Mutations in a nanobody directed at a CAP domain-containing protein

Target, a CAP domain-containing protein from Pseudomonadota: MSANVSWVLLLLVGALLQPAQADLPATSRPTAIEQRVLELVNEARSRGQRCGREHFPAADPLSLARPLRSAADAHARDMARRSYFEHRAMDGSQPKDRVLRAGYRPRLTGENIAFGPESAEEVVAGWLESPGHCANLMDQRFIDMGVAVALGRQRGHFYWVQVLGAPLR

Starting nanobody: QVQLQESGGGLVEAGGSLRLSCLGSGLVSSLLRMGWFRQAPGKEREFVASIFTGSGDTNYADSVKGRFTISRDNAKNTVYLQMSSLKPEDTAVYYCAGARRFQPQVWGQGTQVTVSS

Predicted structure:
């Protein structure tokens, strides 16, 4: 009388899953700084602007989009923590990659960055004085924006990231 | 237009010292901060040290504190990285970088530092 007791070994296929480092969402409410940057940008967009030698007509006001702020915050914090200043992050990501990670589905993406300004007024004035940044601010194709600022390792130095987007239709 | 050129890299024994130099040319007044990054094969580029051109304030990665010193010669637009007590893990390409207010960082071409055991 053979009793056949089969012990089935459950093979645990453990893939070593490194959790993707998801960008944590920014707070659900815009900061006073983000709201002030939006006001200043929309004030500039309400009028025509000269960006270097190019004239841009008035454009519709931008709206805040939380995913764009989350992308901006993640990049600003990474630049501050790692003491660098680039559109391409240390992980190789470009602005569009960060926007996608944050849950925004873009038809178009733009990014303005700054190092050093200490107020919304200073950063927006500086972007308007720079032809490429000014062109981003005045591009009528953008619908949404987000902005974040992070404090660098040294006192008094701030990293600003503005992310601009137009959603997929 | 700003250009950065590193020099002073080479082969050094563990425990030894080496000084890197970074010469800035062109519109160097636009640089708010100069510093050093390094990249070992197969690793991400990492921050090493920086110095603010106005205040002279310095910052160091934890891995180099107490062994490396950054300094600047304002008259020559040159930043130095004095490296001492070198370890094999300090082996990397060292890049000079300069931060500007509204434009991405300027990078030098890099200089190889190799620390033999």
């Amino acid at each position: 009388m053979s009793a056949n007791v089969s012990w089935v070994l459950l093979l645990l296929v453990g893939a070593l899953l490194q959790p993707a480092q998801a960008d944590l969402p920014a707070t659900s409410r815009p900061t006073a700084i983000e709201q002030r940057v939006l006001e200043l940008v929309n004030e500039a967009r309400s009028r025509g602007q000269r960006c270097g030698r190019e004239h841009f007509p008035a454009a519709d006001p931008l709206s805040l989009a939380r995913p764009l702020r989350s992308a901006a915050d993640a990049h600003a914090r990474d630049m501050a923590r790692r003491s660098y200043f680039e559109h391409r992050a240390m992980d190789g990501s470009q602005p569009k990659d960060r926007v996608l990670r944050a849950g925004y589905r873009p038809r178009l993406t733009g990014e303005n960055i700054a190092f050093g300004p200490e107020s919304a007024e200073e950063v927006v004035a500086g972007w308007l004085e720079s032809p490429g940044h000014c062109a981003n601010l005045m591009d009528q194709r953008f619908i949404d924006m987000g902005v974040a600022v992070a404090l660098g390792r040294q006192r008094g130095h701030f990293y600003w990231v503005q992310v601009l987007g137009a959603p997929l239709r | 237009q700003v250009q950065l050129q590193e020099s002073g890299g080479g082969l050094v024994e563990a425990g030894g010292s080496l000084r890197l130099s970074c010469l800035g040319s062109g519109l160097v007044s636009s640089l708010l901060r100069m510093g050093w990054f390094r990249q070992a094969p197969g690793k991400e580029r990492e921050f090493v040290a920086s110095i603010f051109t106005g205040s002279g304030d310095t910052n160091y990665a934890d891995s180099v504190k107490g062994r490396f010193t950054i300094s600047r010669d304002n008259a020559k637009n040159t930043v130095y990285l004095q490296m001492s007590s070198l370890k094999p893990e300090d082996t990397a390409v060292y890049y000079c970088a300069g931060a500007r207010r509204f434009q991405p960082q300027v990078w030098g071409q890099g200089t190889q530092v190799t620390v033999s055991s």

The site centred on the target's strand residues Ala114 and Phe115, flanked by the Ser83–Glu86 loop, the Arg153–His157 loop and helical residues including Glu122, Gly126 and Trp127. Numbering runs sequentially along each chain rather than by an antibody scheme, and all mutations were in the nanobody. None of these binders was made or tested; all structures and binding effects were computed.

Mutant 1. With histidine in place of Leu32 and lysine in place of Arg101, the variant was predicted to perform far worse than the running best, then the starting design. Leu32 had rested against target Phe115. Arg101 had formed a backbone hydrogen bond with that residue, touched target Pro117 and made a salt bridge to target Glu122. No reliable pose emerged. Lysine preserves the charge, so the more polar histidine was a plausible but unproven cause.

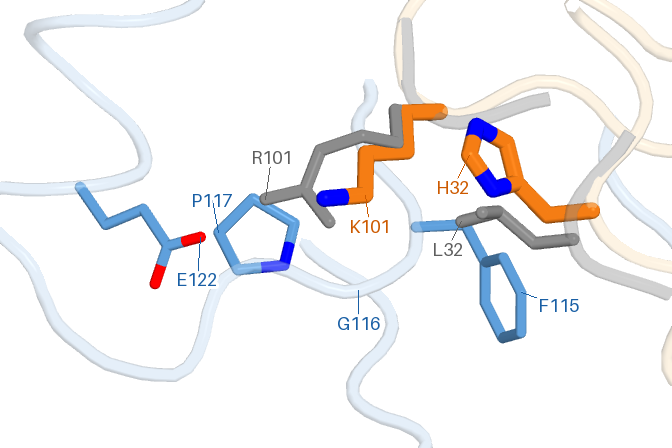
His32 and Lys101 near target Phe115, Pro117 and Glu122, with old side chains gray, new ones orange and target residues blue. Each close-up shows one of several predicted models, with close polar atoms joined by dashes; the text goes by what most predictions agree on, which may be fewer bonds.

Mutant 2. Glycine in place of Arg100 and isoleucine in place of Pro104 were predicted to weaken binding greatly. Arg100 had only grazed target Phe85 and Phe115, while Pro104 had lain against target Glu86. The mutant could not be placed with confidence. Adding glycine and removing proline both free the backbone, which may have loosened CDR3.

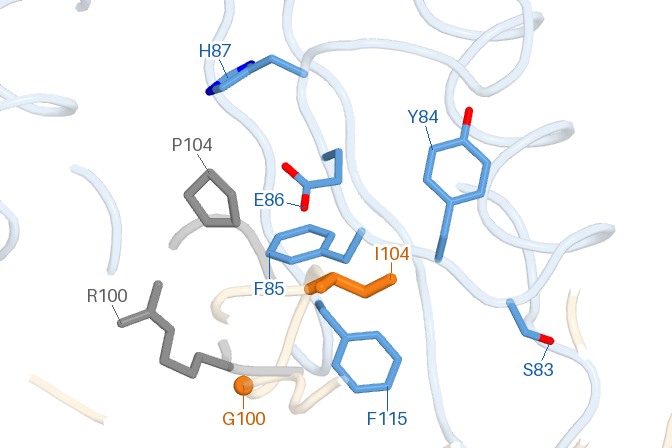
Gly100 and Ile104, overlaid on the earlier pose, near target Phe85, Glu86 and Phe115.

Mutant 3. Tyrosine in place of Gln103 and valine in place of Pro104 yielded a much looser predicted binder. Gln103 had made only marginal contact with target Phe85, and the new pose was uncertain. Loss of proline was shared with mutant 2, suggesting that its ring helped shape the loop, though it was never replaced alone.

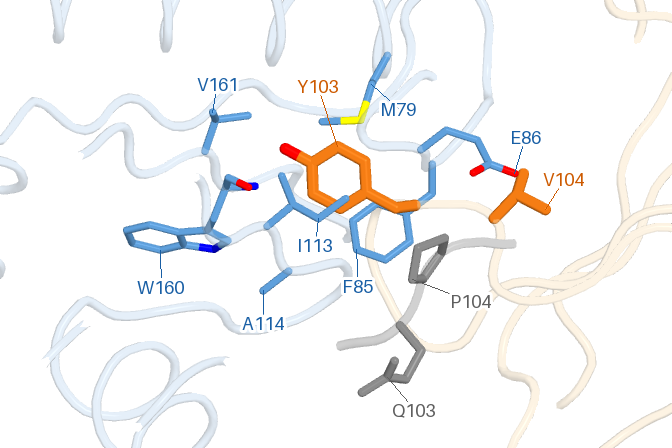
Tyr103 and Val104, overlaid on the earlier pose, near target Phe85, Glu86 and Ile113.

Mutant 4. The variant with alanine in place of Leu32 and leucine in place of Phe102 performed far worse than the running best in the predictions. Phe102 had nestled among target Ala114, Pro117, Gly126 and Trp127, with its backbone hydrogen-bonded to target His133. No dependable pose was found. Both mutations reduced nonpolar bulk, perhaps leaving the surface around the target strand poorly covered.

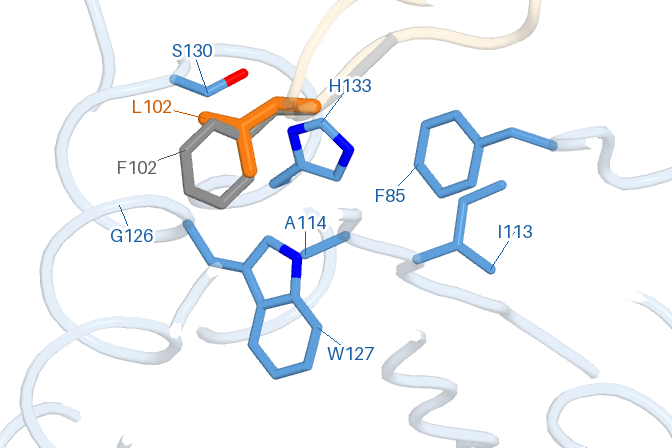
Leucine in place of Phe102, near target Ala114, Gly126, Trp127 and His133.

Mutant 5. Lysine in place of Arg101 and tryptophan in place of Phe102 strengthened predicted binding, and both were carried forward. Lys101 kept arginine's contacts, including the salt bridge to target Glu122. Trp102 kept phenylalanine's contacts and also reached target Val123. The larger ring may have filled this pocket better, but the two effects were not separated.

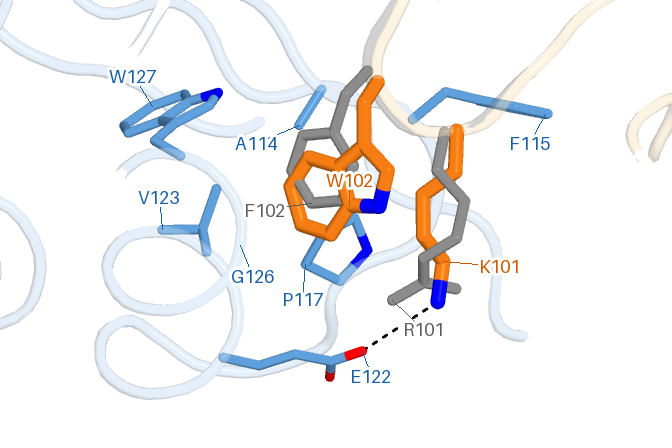
Lys101 and Trp102 near target Pro117, Glu122, Val123 and Trp127.

Mutant 6. Tryptophan in place of Phe52 and phenylalanine in place of Trp102 gave a far looser modelled binder. Trp52 met the same target residues as before: Phe115, Gln154 and His157. Position 102 lost its reach to target Val123, a modest change that did not readily explain so large a decline.

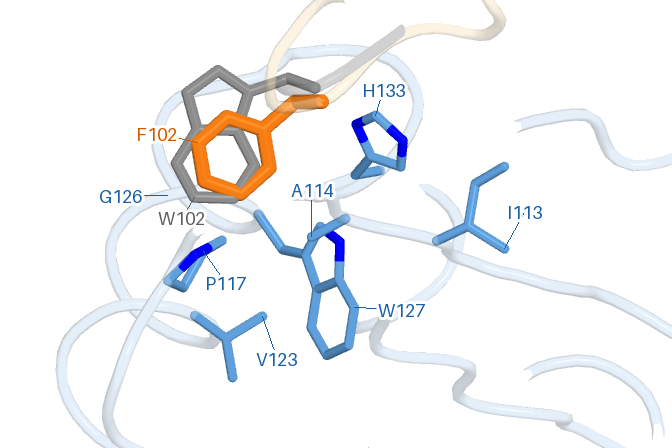
Phenylalanine in place of Trp102, near target Pro117, Val123 and Trp127.

Mutant 7. With tyrosine in place of Leu32 and glutamine in place of Trp102, predicted performance fell far below the running best. No credible pose remained. A polar amide probably suited the largely nonpolar pocket beside target Val123 and Trp127 poorly, although Tyr32 could also have crowded target Phe115.

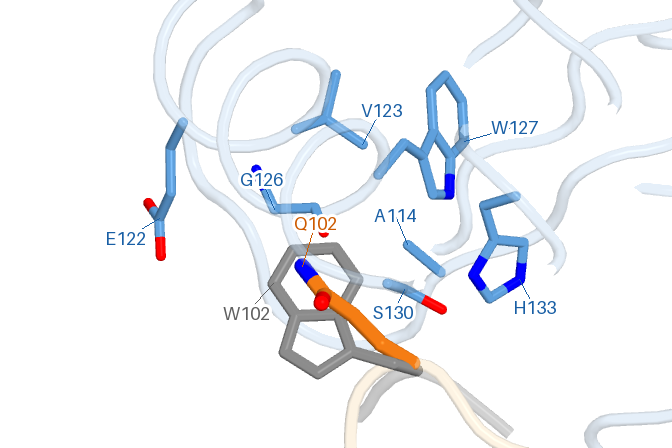
Gln102, overlaid on the earlier pose, near target Val123, Gly126 and Trp127.

Mutant 8. Asparagine in place of Thr58, arginine in place of Lys101 and threonine in place of Gln105 sharply weakened predicted binding. Thr58's backbone had hydrogen-bonded to target Gln154. Gln105 had lain along target Tyr84–Glu86, bonding to the Phe85 backbone through both main chain and side chain. The pose became unreliable. Since the starting design accommodated Arg101, the other mutations were likelier causes; threonine may have been too short to replace glutamine.

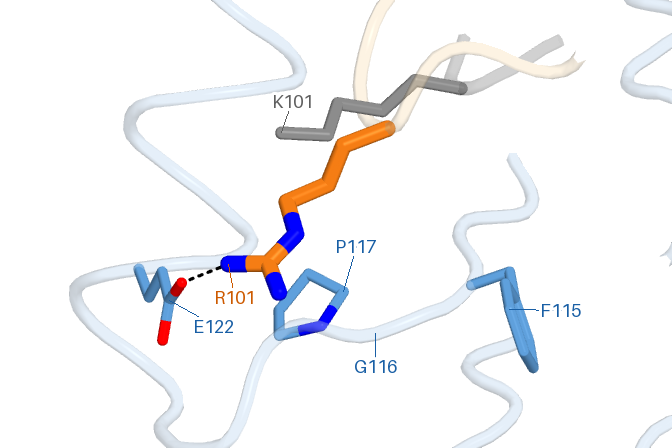
Arginine in place of Lys101, near target Phe115, Pro117 and Glu122.

Mutant 9. Glutamine in place of Trp102 and leucine in place of Pro104 yielded a much looser predicted binder, again without a trustworthy pose. The mutant lacked both the aromatic ring in the target pocket and the proline beside target Glu86. Either loss might have been responsible.

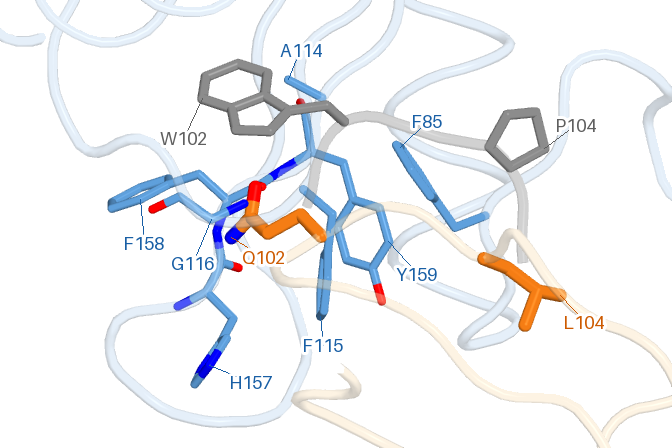
Gln102 and Leu104, overlaid on the earlier pose, near target Phe85, Ala114 and Phe115.

Mutant 10. The variant with asparagine in place of Asp57, glutamine in place of Asn59 and methionine in place of Gln105 was computed to perform far worse than the running best. Position 57 lost its faint contact with target Gln154, while Gln59 settled against that residue. Met105 kept the main-chain bond to target Phe85 but lost the side-chain bond, which requires a polar group, and no longer met target Glu86. Nanobody Arg33 also left target Phe115. These losses probably outweighed the gain.

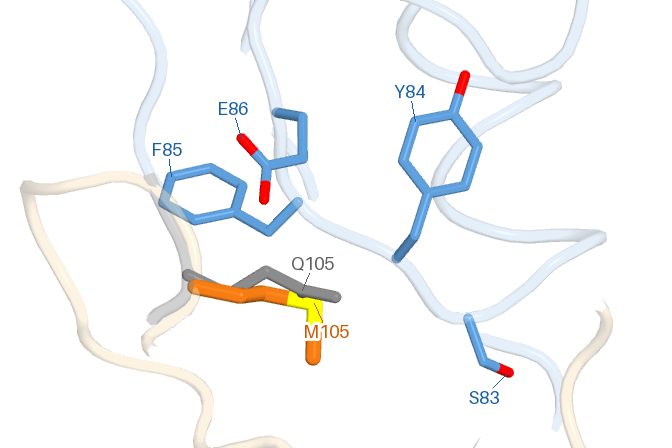
Methionine in place of Gln105, near target Tyr84, Phe85 and Glu86.

Mutant 11. Tryptophan in place of Phe52, threonine in place of Ala99 and phenylalanine in place of Trp102 strengthened predicted binding, and this became the running best. Ala99 had touched target Phe115, whereas Thr99 also reached target Phe85. Trp52 now hydrogen-bonded to target Gln154, and Phe102 again fell short of target Val123. Only Thr99 distinguished this design from mutant 6, so it made the difference in this background, plausibly by filling space between the two target rings.

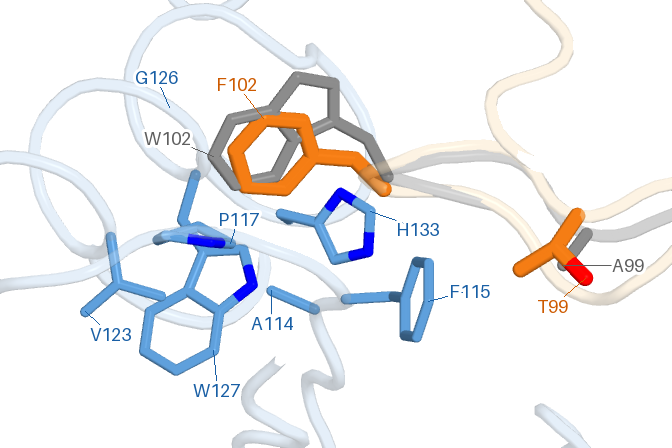
Thr99 and Phe102 near target Ala114, Phe115, Pro117 and Trp127.

Mutant 12. Leucine in place of Arg33 and glutamate in place of Gln103 yielded a tighter predicted binder, and both were retained. Leu33 gave up arginine's hydrogen bonds to target Tyr159 and the Ser83 backbone, but kept contact with target Phe115 and added His157. Glu103, like glutamine, only skirted target Phe85, Ser130 and His133. Elsewhere, nanobody Phe47 gained target Arg153 and nanobody Phe37 lost target Met90. Leucine may have suited the neighbouring rings better than a charged group, but its effect was not isolated.

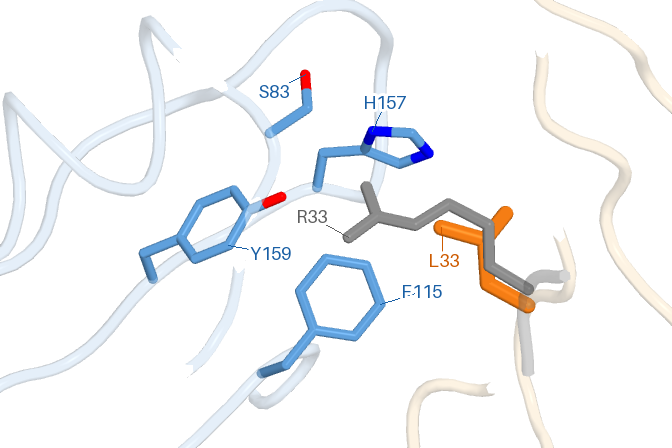
Leucine in place of Arg33, near target Ser83, Phe115, His157 and Tyr159.

Mutant 13. With glutamate in place of Leu33, tyrosine in place of Ser50 and methionine in place of Asn59, the variant was predicted to perform far worse than the running best. Glu33 stayed against target Phe115 and hydrogen-bonded to target His157. Tyr50 pressed against that histidine, which serine had only brushed, and Met59 added target Gln154 to its Arg153 contact. The added contacts did not explain the decline; burying a carboxylate or crowding the histidine might have been costly.

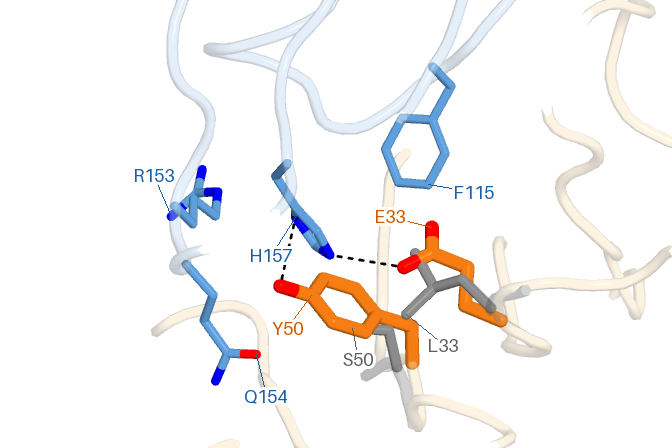
Glu33 and Tyr50 near target Phe115, Gln154 and His157.

Mutant 14. Tyrosine in place of Lys101, methionine in place of Phe102 and glutamine in place of Glu103 greatly weakened modelled binding. Tyr101 exchanged the salt bridge to target Glu122 for a hydrogen bond, and the backbone bond to target Phe115 passed to Met102, which lost target Trp127 and His133. Gln103 made no lasting contact. The pose shifted, drawing nanobody Leu33 away from target Phe115 and His157, despite a new salt bridge from nanobody Glu44 to target Arg88. The charge and ring had probably helped hold CDR3 in register.

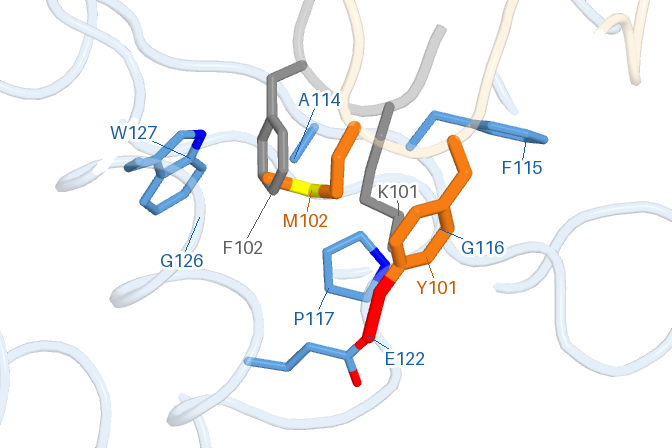
Tyr101 and Met102 near target Phe115, Pro117, Glu122 and Trp127.

Mutant 15. Alanine in place of Ser50 and asparagine in place of Glu103 gave a far looser predicted binder. Position 50 lost its light contacts with target Gln154 and His157, and position 103 no longer reached target Ser130. Such small changes did not account for the size of the effect.

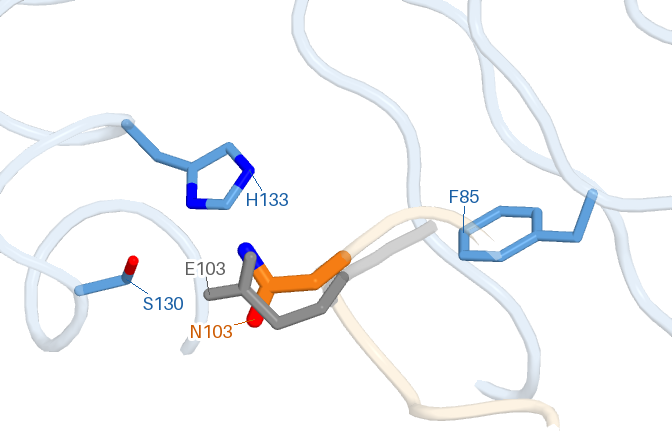
Asparagine in place of Glu103, near target Phe85, Ser130 and His133.

The best design overall was mutant 12, carrying Leu33, Trp52, Thr99, Lys101 and Glu103. It was predicted to bind far better than the starting nanobody, with a confidently modelled interface in which Trp52's hydrogen bond went to target His157.

Final nanobody: QVQLQESGGGLVEAGGSLRLSCLGSGLVSSLLLMGWFRQAPGKEREFVASIWTGSGDTNYADSVKGRFTISRDNAKNTVYLQMSSLKPEDTAVYYCAGTRKFEPQVWGQGTQVTVSS

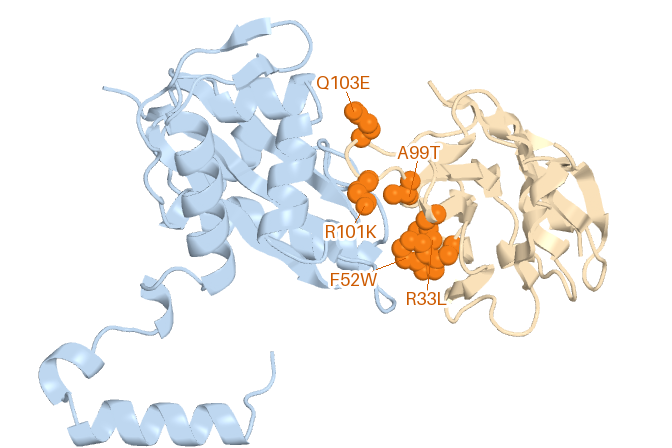
The final complex, with the target pale blue, the nanobody pale orange and side chains differing from the start as orange spheres.

The predictions favoured an interface carried by CDR3: threonine at 99 against target Phe85 and Phe115, a positive side chain at 101 for target Glu122, an aromatic ring at 102 beside target Trp127, proline at 104, and glutamine at 105 bonding to the target Phe85 backbone. Around target Phe115 and His157, they favoured leucine at 33, alongside Glu103, and tryptophan at 52 when Thr99 was present. Framework residues Phe37, Glu44, Phe47 and Trp107 supported the interface along target Arg82–Glu86.

The predictions disfavoured non-aromatic residues at 102, an uncharged residue at 101, glutamate at 33, and replacement of Leu32, Ser50, Pro104 or Gln105. Each of these came with other mutations, so the cautions applied more firmly to the combinations than to any single position.